The target was the arsenical resistance operon trans-acting repressor ArsD from Enterococcus.

Target sequence: MIKLECFILSENFSSNIDFEIFESINNNVFKENYFLIKGESLETHIIFLDEDKKSLVNNRKVQKYYDENDVSVFPLVLLNDEIISRGRFLSSGELADILDIGLSTQQNPELENE

Starting minibinder sequence: MSEKEKELFEFIKEVLKNYPGIYIYGLKLNPSKKRLILIKDPSFSKISEEDKKKIIEKLKELFPDYDISPEIFKKNQ

Co-folded model of the target and the binder:
């Protein structure tokens, strides 16, 4: 079992390529393929705390940071209930290493300049 | 998944039938940023240069507006 949870505060959220890559694995088709190929269950959650405070009841570590109003610790990433990243999303390399997969992106160079 | 995404995914799976230990997990397209994310096996780079060329050509056929390069076969990009 691999459980990846990303806790976000909307006030300091900025979508970027790392978040988009995490979103790409947060879908049932990928998780089904992952299980068929790796034999491992994958659970992923993207939680905006200002929208879904119910998740705080189930995670005392995250609840503590949220109650302390330390916005700089978010986004907060947990792997199997252990914090592995604070204040940033996982890089594609970190995510690829955790899942033992490869991640590649191709994009229009025009968008990179802006 | 769009029809072009499904076509590409199935094409790559067909190519990979010649490589029983190498898999593709998925792909995701962001048309507004003309970005493609390929979710693949870590050993994907080990396919033949001929088969890499076939995949590149299929990508260019389906997504001609994207800047497609052989860098997509590296483990991480």
């Amino acid at each position: 079992m691999i459980k990846l949870e990303c806790f976000i505060l909307s006030e300091n959220f900025s979508s970027n390529i790392d978040f988009e890559i995490f979103e790409s694995i947060n879908n049932n088709v990928f998780k089904e393929n992952y299980f068929l190929i790796k034999g491992e269950s994958l659970e992923t959650h993207i939680i905006f705390l200002d929208e879904d405070k119910k998740s705080l009841v189930n995670n005392r570590k995250v609840q503590k940071y949220y109650d302390e109003n330390d916005v700089s610790v978010f986004p907060l990433v947990l792997l199997n209930d252990e914090i592995i990243s604070r204040g940033r999303f996982l890089s594609s390399g970190e995510l690829a290493d955790i899942l033992d997969i490869g991640l590649s992106t191709q994009q229009n160079p025009e968008l990179e300049n802006e | 998944m769009s029809e072009k995404e499904k076509e590409l995914f199935e094409f790559i799976k067909e190519v990979l039938k010649n490589y029983p230990g190498i898999y593709i997990y998925g792909l995701k397209l962001n048309p507004s940023k003309k970005r493609l994310i390929l979710i693949k096996d870590p050993s994907f780079s080990k396919i033949s240069e001929e088969d890499k060329k076939k995949i590149i050509e299929k990508l260019k056929e389906l997504f001609p507006d994207y800047d497609i390069s052989p860098e997509i076969f590296k483990k991480n990009q």

All structures and binding outcomes here were predicted from models of the complex, and none was measured.

## Trial 1

With the binder replacements K40→I/I72→T, the modelled interface deteriorated sharply, and the starting sequence remained the working design. K40, in the binder's second strand, had paired its backbone with target G102 and hydrogen-bonded to target S104. Binder loop residue I72 had lain against target Q106. Losing lysine's polar tip or isoleucine's nonpolar bulk may have mattered, but the variant could not be placed reliably on the target.

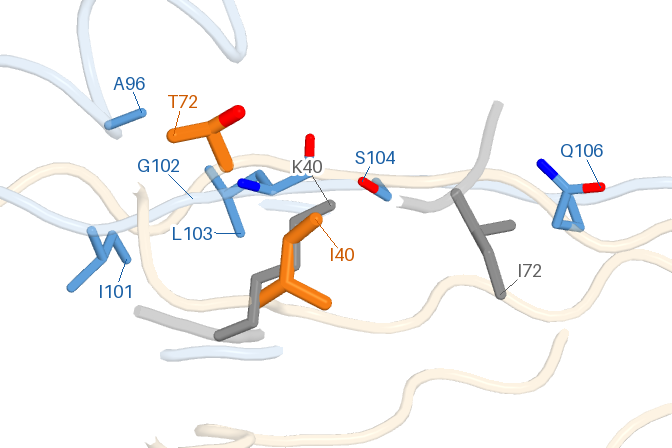
K40→I/I72→T overlaid on the earlier pose near target G102, S104 and Q106, with old side chains gray, new ones orange and target residues blue. Dashes in these pictures mark polar contacts in a single prediction; the discussion ignores those that don't recur across predictions.

## Trial 2

L38→I/S69→T had a positive predicted effect and became the working design. Binder position 38, in the second strand, kept its backbone pairing with target S104, and loop position 69 kept its hydrogen bonding to target Q106. Binder K40 gained packing against target S104. Both new residues branch at the β-carbon, which favors an extended backbone and may have steadied existing contacts.

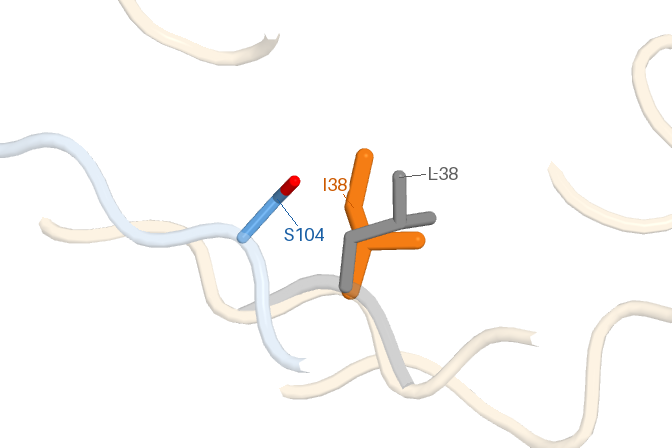
L38→I beside target S104.

## Trial 3

The modelled interface improved with I39→A/D67→I, and both replacements were carried forward. In the binder's second strand, alanine gave up contact with target S24 and L103 but still reached target F30. In the loop, D67 had only grazed the target, whereas I67 rested against target N108 and P109 and hydrogen-bonded to N108 through its backbone.

Binder K74 also gained a backbone hydrogen bond to target S104, while binder Y25, K40 and P42 lost some packing. A better-seated loop plausibly outweighed the losses, although neither replacement was tested alone.

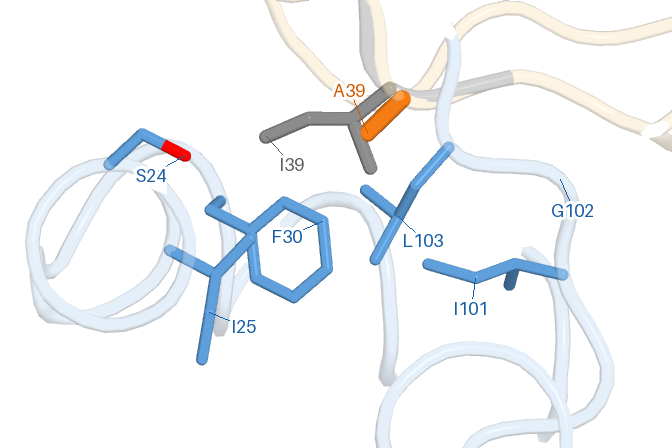
I39→A among target S24, F30 and L103.

## Trial 4

For Y25→V/A39→I, the predicted effect was strongly negative, and the pair was dropped. Y25, in the binder's first strand, had spanned target F30, Y34, I37, K38 and I101. The shorter valine touched target N33 but no longer reached K38 or I101. Binder I39 added contact with target I101 and L103, yet binder K34 lost its pairing with target N108. Because earlier designs had tolerated I39, the missing aromatic ring was the likelier cause.

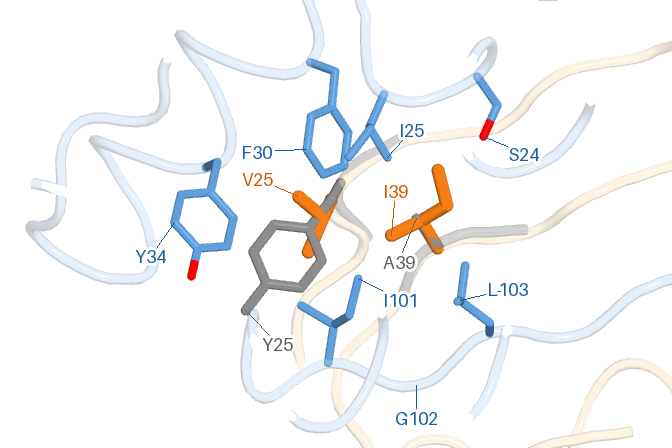
Y25→V/A39→I with target F30, Y34, I101 and L103.

## Trial 5

N30→F/K34→I made the modelled interface deteriorate greatly and was not retained. Binder N30, in the first strand, had hydrogen-bonded to target E20, which phenylalanine's side chain cannot do. Binder K34, in the second strand, had paired with and leaned against target N108. Hydrophobic groups may have suited these polar partners poorly, though the model gave no dependable arrangement to inspect.

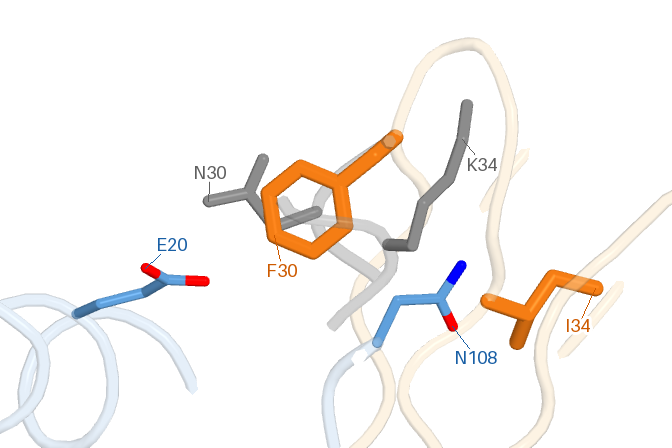
N30→F/K34→I superimposed on the earlier pose beside target E20 and N108.

## Trial 6

The predicted effect of Y23→E/K74→P, both in binder loops, was markedly negative, leaving the working design unchanged. Y23 had covered target I37, a nonpolar partner ill-suited to glutamate. K74 had made a backbone hydrogen bond to target S104, and proline both restricts the backbone and lacks an amide hydrogen. Either could have been responsible, as the variant's position on the target was uncertain.

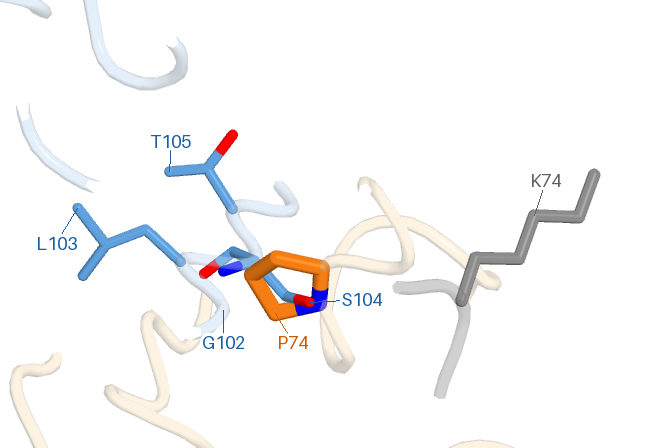
K74→P overlaid on the earlier pose near target L103, S104 and T105.

## Trial 7

With I38→L/I72→Y, the modelled interface deteriorated, so neither replacement was kept. The restored leucine in the binder's strand still paired with target S104, and loop residue Y72 extended its contact from target Q106 to S104 and T105. However, binder K34, D65 and I67 lost their backbone hydrogen bonds to target N108. The bulkier ring or the altered strand may have loosened that end of the interface.

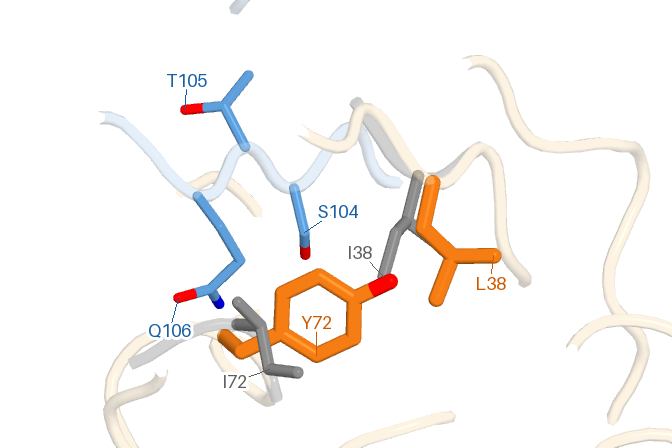
I38→L/I72→Y along target S104, T105 and Q106.

## Trial 8

Y25→E/A39→I, in the binder's two strands, had a large negative predicted effect and was discarded. No trustworthy binding geometry emerged. Glutamate would have put a charge where tyrosine had met the largely hydrophobic patch of target F30, Y34, I37 and I101. As in trial 4, the extra bulk at binder position 39 did not compensate for replacing Y25.

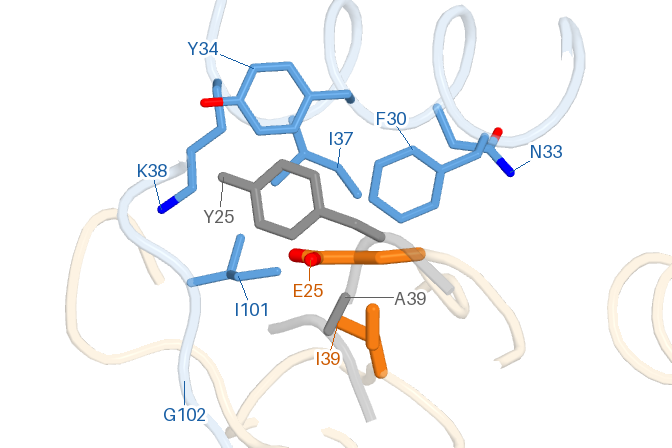
Y25→E/A39→I with target F30, Y34, I37 and I101.

## Trial 9

The binder loop replacements T69→N/K75→R gave a negative predicted effect and were set aside. K75 had only skimmed the target, whereas R75 formed a salt bridge with target D97 and hydrogen-bonded to the backbone of target I101 and L103. N69 kept its backbone bond to target Q106 but lost threonine's additional hydrogen bonding, and binder I67 lost its bond to target N108. These losses may have outweighed the new charge pair.

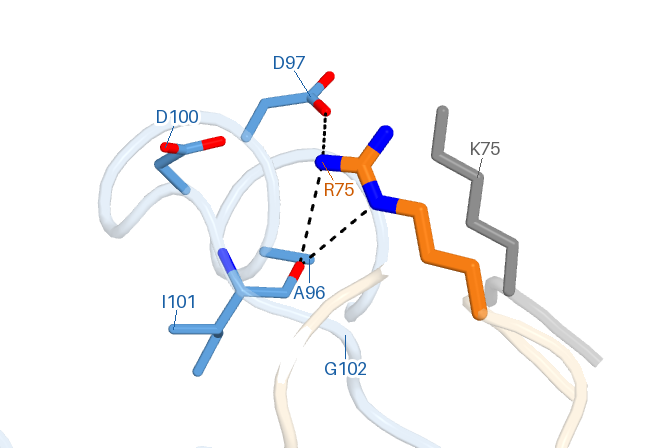
K75→R near target D97, D100 and I101.

## Trial 10

After L36→N/I37→L in the binder's second strand, the modelled interface deteriorated substantially, and the working design stood. N36 preserved the backbone pairing with target Q106. Binder I37 had fitted among target E20, I21, S24 and T105, but leucine reached only I21 and T105. Binder N30 also lost contact with target E20, and binder R35 lost its packing there. Both new residues favor strands less than their predecessors, which may have shifted the binder against the target's helix.

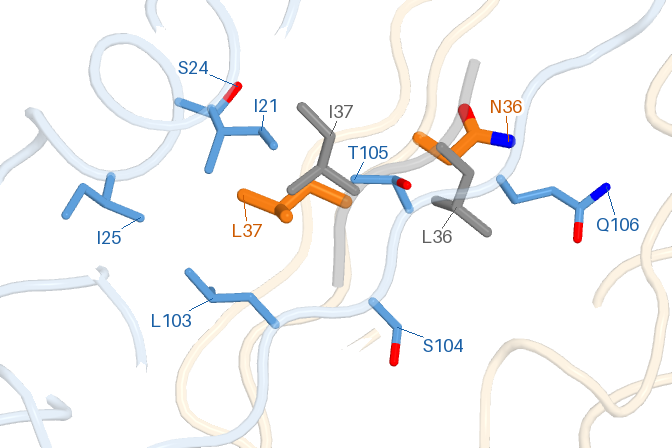
L36→N/I37→L among target I21, S24, T105 and Q106.

## Trial 11

L36→D/Y66→R had a strongly negative predicted effect and was not adopted. The binder's strand residue L36 had paired with target Q106, while its loop residue Y66 had merely brushed target N108. Aspartate is a poor strand former and may have disturbed the pairing, but the modelled complex was too uncertain to show this.

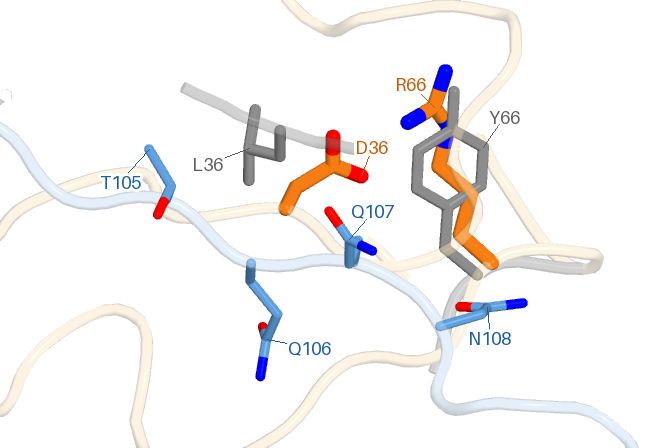
L36→D/Y66→R superimposed on the earlier pose near target Q106 and N108.

## Trial 12

With I24→Y/G26→N, the modelled interface deteriorated severely, and the variant was dropped without having found a reliable fit. Binder I24, in a loop, and G26, in the first strand, had made only marginal contact with target I37 and F30, respectively, so lost contacts did not explain the result. Larger side chains flanking binder Y25 may have crowded it or disturbed the fold.

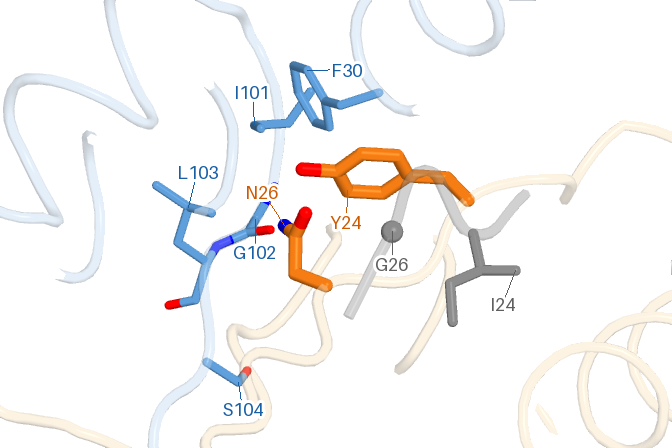
I24→Y/G26→N overlaid on the earlier pose near target F30, I101 and L103.

## Trial 13

The predicted effect of L36→G/I68→Q was negative, and the working design was retained. The binder's strand still paired with target Q106 through G36, and loop position 68 remained peripheral. Binder Y66 gained contact with target Q106, but binder N30 let go of target E20 and binder D65 lost its bond to target N108. Glycine's flexibility may have loosened the strand and its surroundings.

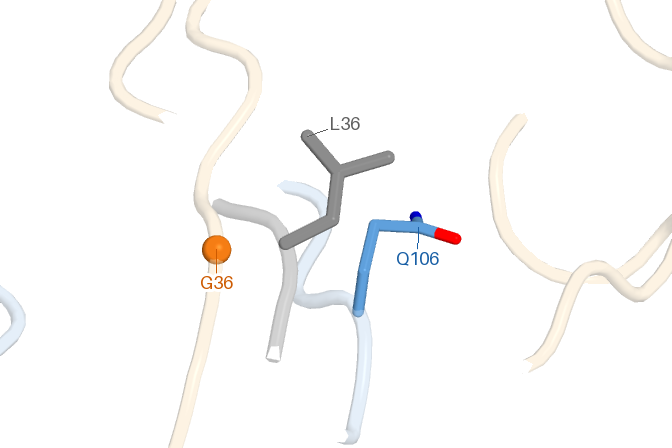
L36→G beside target Q106.

## Trial 14

R35→S/I38→Y, both in the binder's second strand, caused a large deterioration of the modelled interface and were left behind. R35 had formed a salt bridge with target E20, hydrogen-bonded to target Q107 and lain against target I17. The short, neutral serine only touched Q107. New contacts from binder Y38 to target S104 and from binder K33 to target E20 did not compensate. Losing arginine's reach and charge was a plausible cause, though it was not isolated.

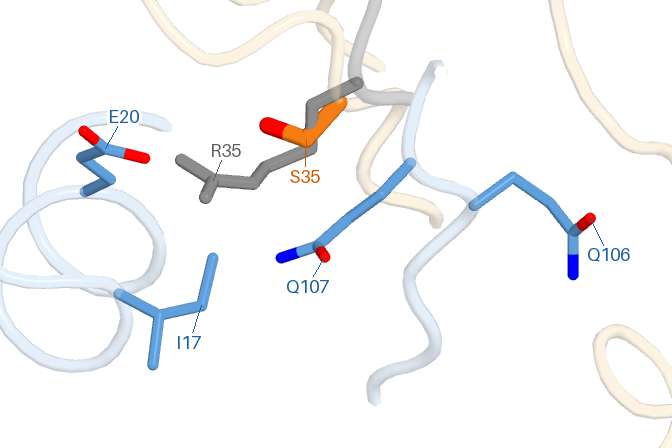
R35→S with target I17, E20 and Q107.

## Trial 15

For Y25→R/Y66→F, the predicted effect was heavily negative, so the working design stayed as it was. The model could not settle where the variant bound. Binder loop position 66 lost only a hydroxyl and had hardly met target N108. The more drastic change was in the binder's first strand, where a flexible, charged arginine replaced the ring that had covered target F30, Y34 and I37.

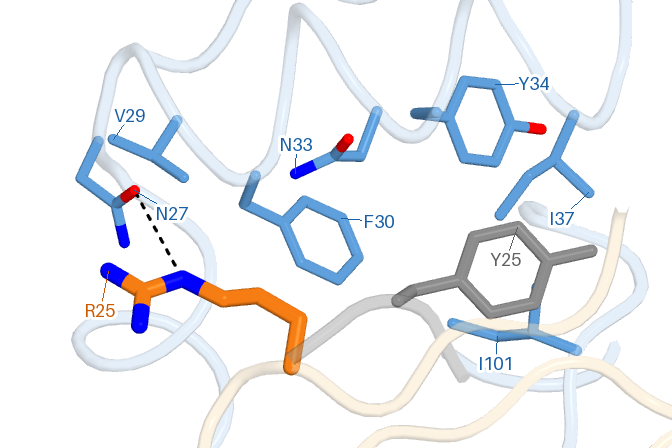
Y25→R with target F30, Y34, I37 and I101.

## Trial 16

With Y25→R/I67→R, the modelled interface deteriorated sharply and again lacked a credible geometry, so the pair was dropped. Arginine in the binder's loop removed the isoleucine that had rested on target N108 and P109. Every variant lacking binder Y25 had fared far worse, whatever the accompanying replacement, which suggested that the target's helical patch favored a broad aromatic side chain.

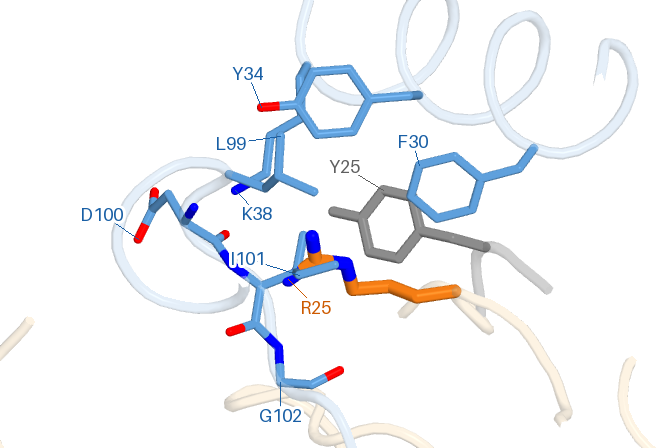
Y25→R superimposed on the earlier pose near target F30, Y34, K38 and I101.

## Trial 17

F63→Y/Q77→N improved the modelled interface and became the working design. Binder loop position 63 had no persistent target contact with either residue. At the binder's C-terminus, Q77 had paired its backbone with target L103, whereas N77 lay against target S104 and hydrogen-bonded to the backbone of target T105. The shorter amide may have seated the tail better, although an indirect contribution from Y63 could not be excluded.

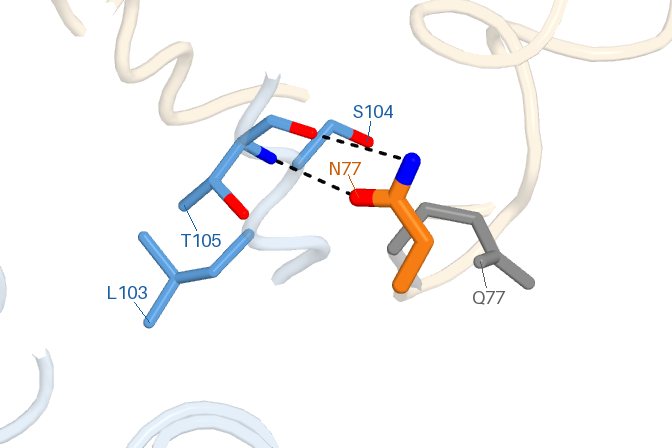
Q77→N beside target L103, S104 and T105.

## Final design and target preferences

The best design overall carried L38→I/I39→A/F63→Y/D67→I/S69→T/Q77→N. Its interface was modelled with confidence and was predicted to be far better than the starting one.

Final sequence: MSEKEKELFEFIKEVLKNYPGIYIYGLKLNPSKKRLIIAKDPSFSKISEEDKKKIIEKLKELYPDYIITPEIFKKNN

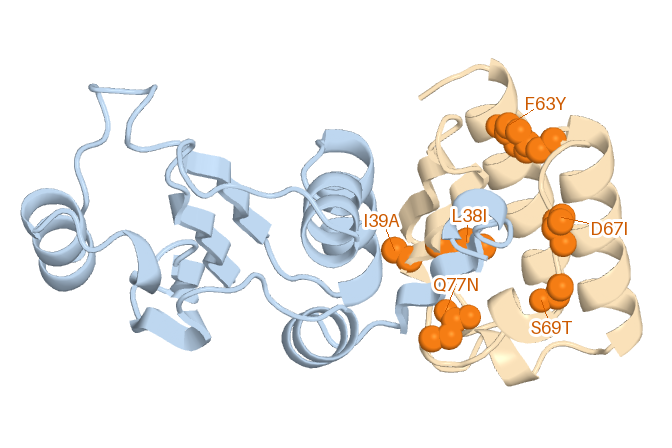
The whole final complex, with the target pale blue, the binder pale orange and side chains that differ from the start as orange spheres.

The predictions favored a binder whose positions 34, 36, 38 and 40 paired by backbone with target N108, Q106, S104 and G102. Strand-compatible residues such as L36 and I38 suited this pairing, and the small A39 sufficed between them and K40. Against the target's helices, the preferred binder residues were aromatic Y25 on the patch around target F30, Y34 and I37, β-branched I37 against target I21 and S24, and polar N30 and positively charged R35 at target E20. In the binder's C-terminal loop, the models favored nonpolar I67 at target N108 and P109, hydroxyl-bearing T69 at target Q106 and a short amide at position 77.

Although replacements were always tested in pairs, the predictions argued against small or charged residues at binder position 25, added bulk beside it, poor strand formers at 36 and proline at 74. They also disfavored hydrophobic replacements for the binder's polar contact residues, and new local contacts that came at the expense of those to target E20 or N108.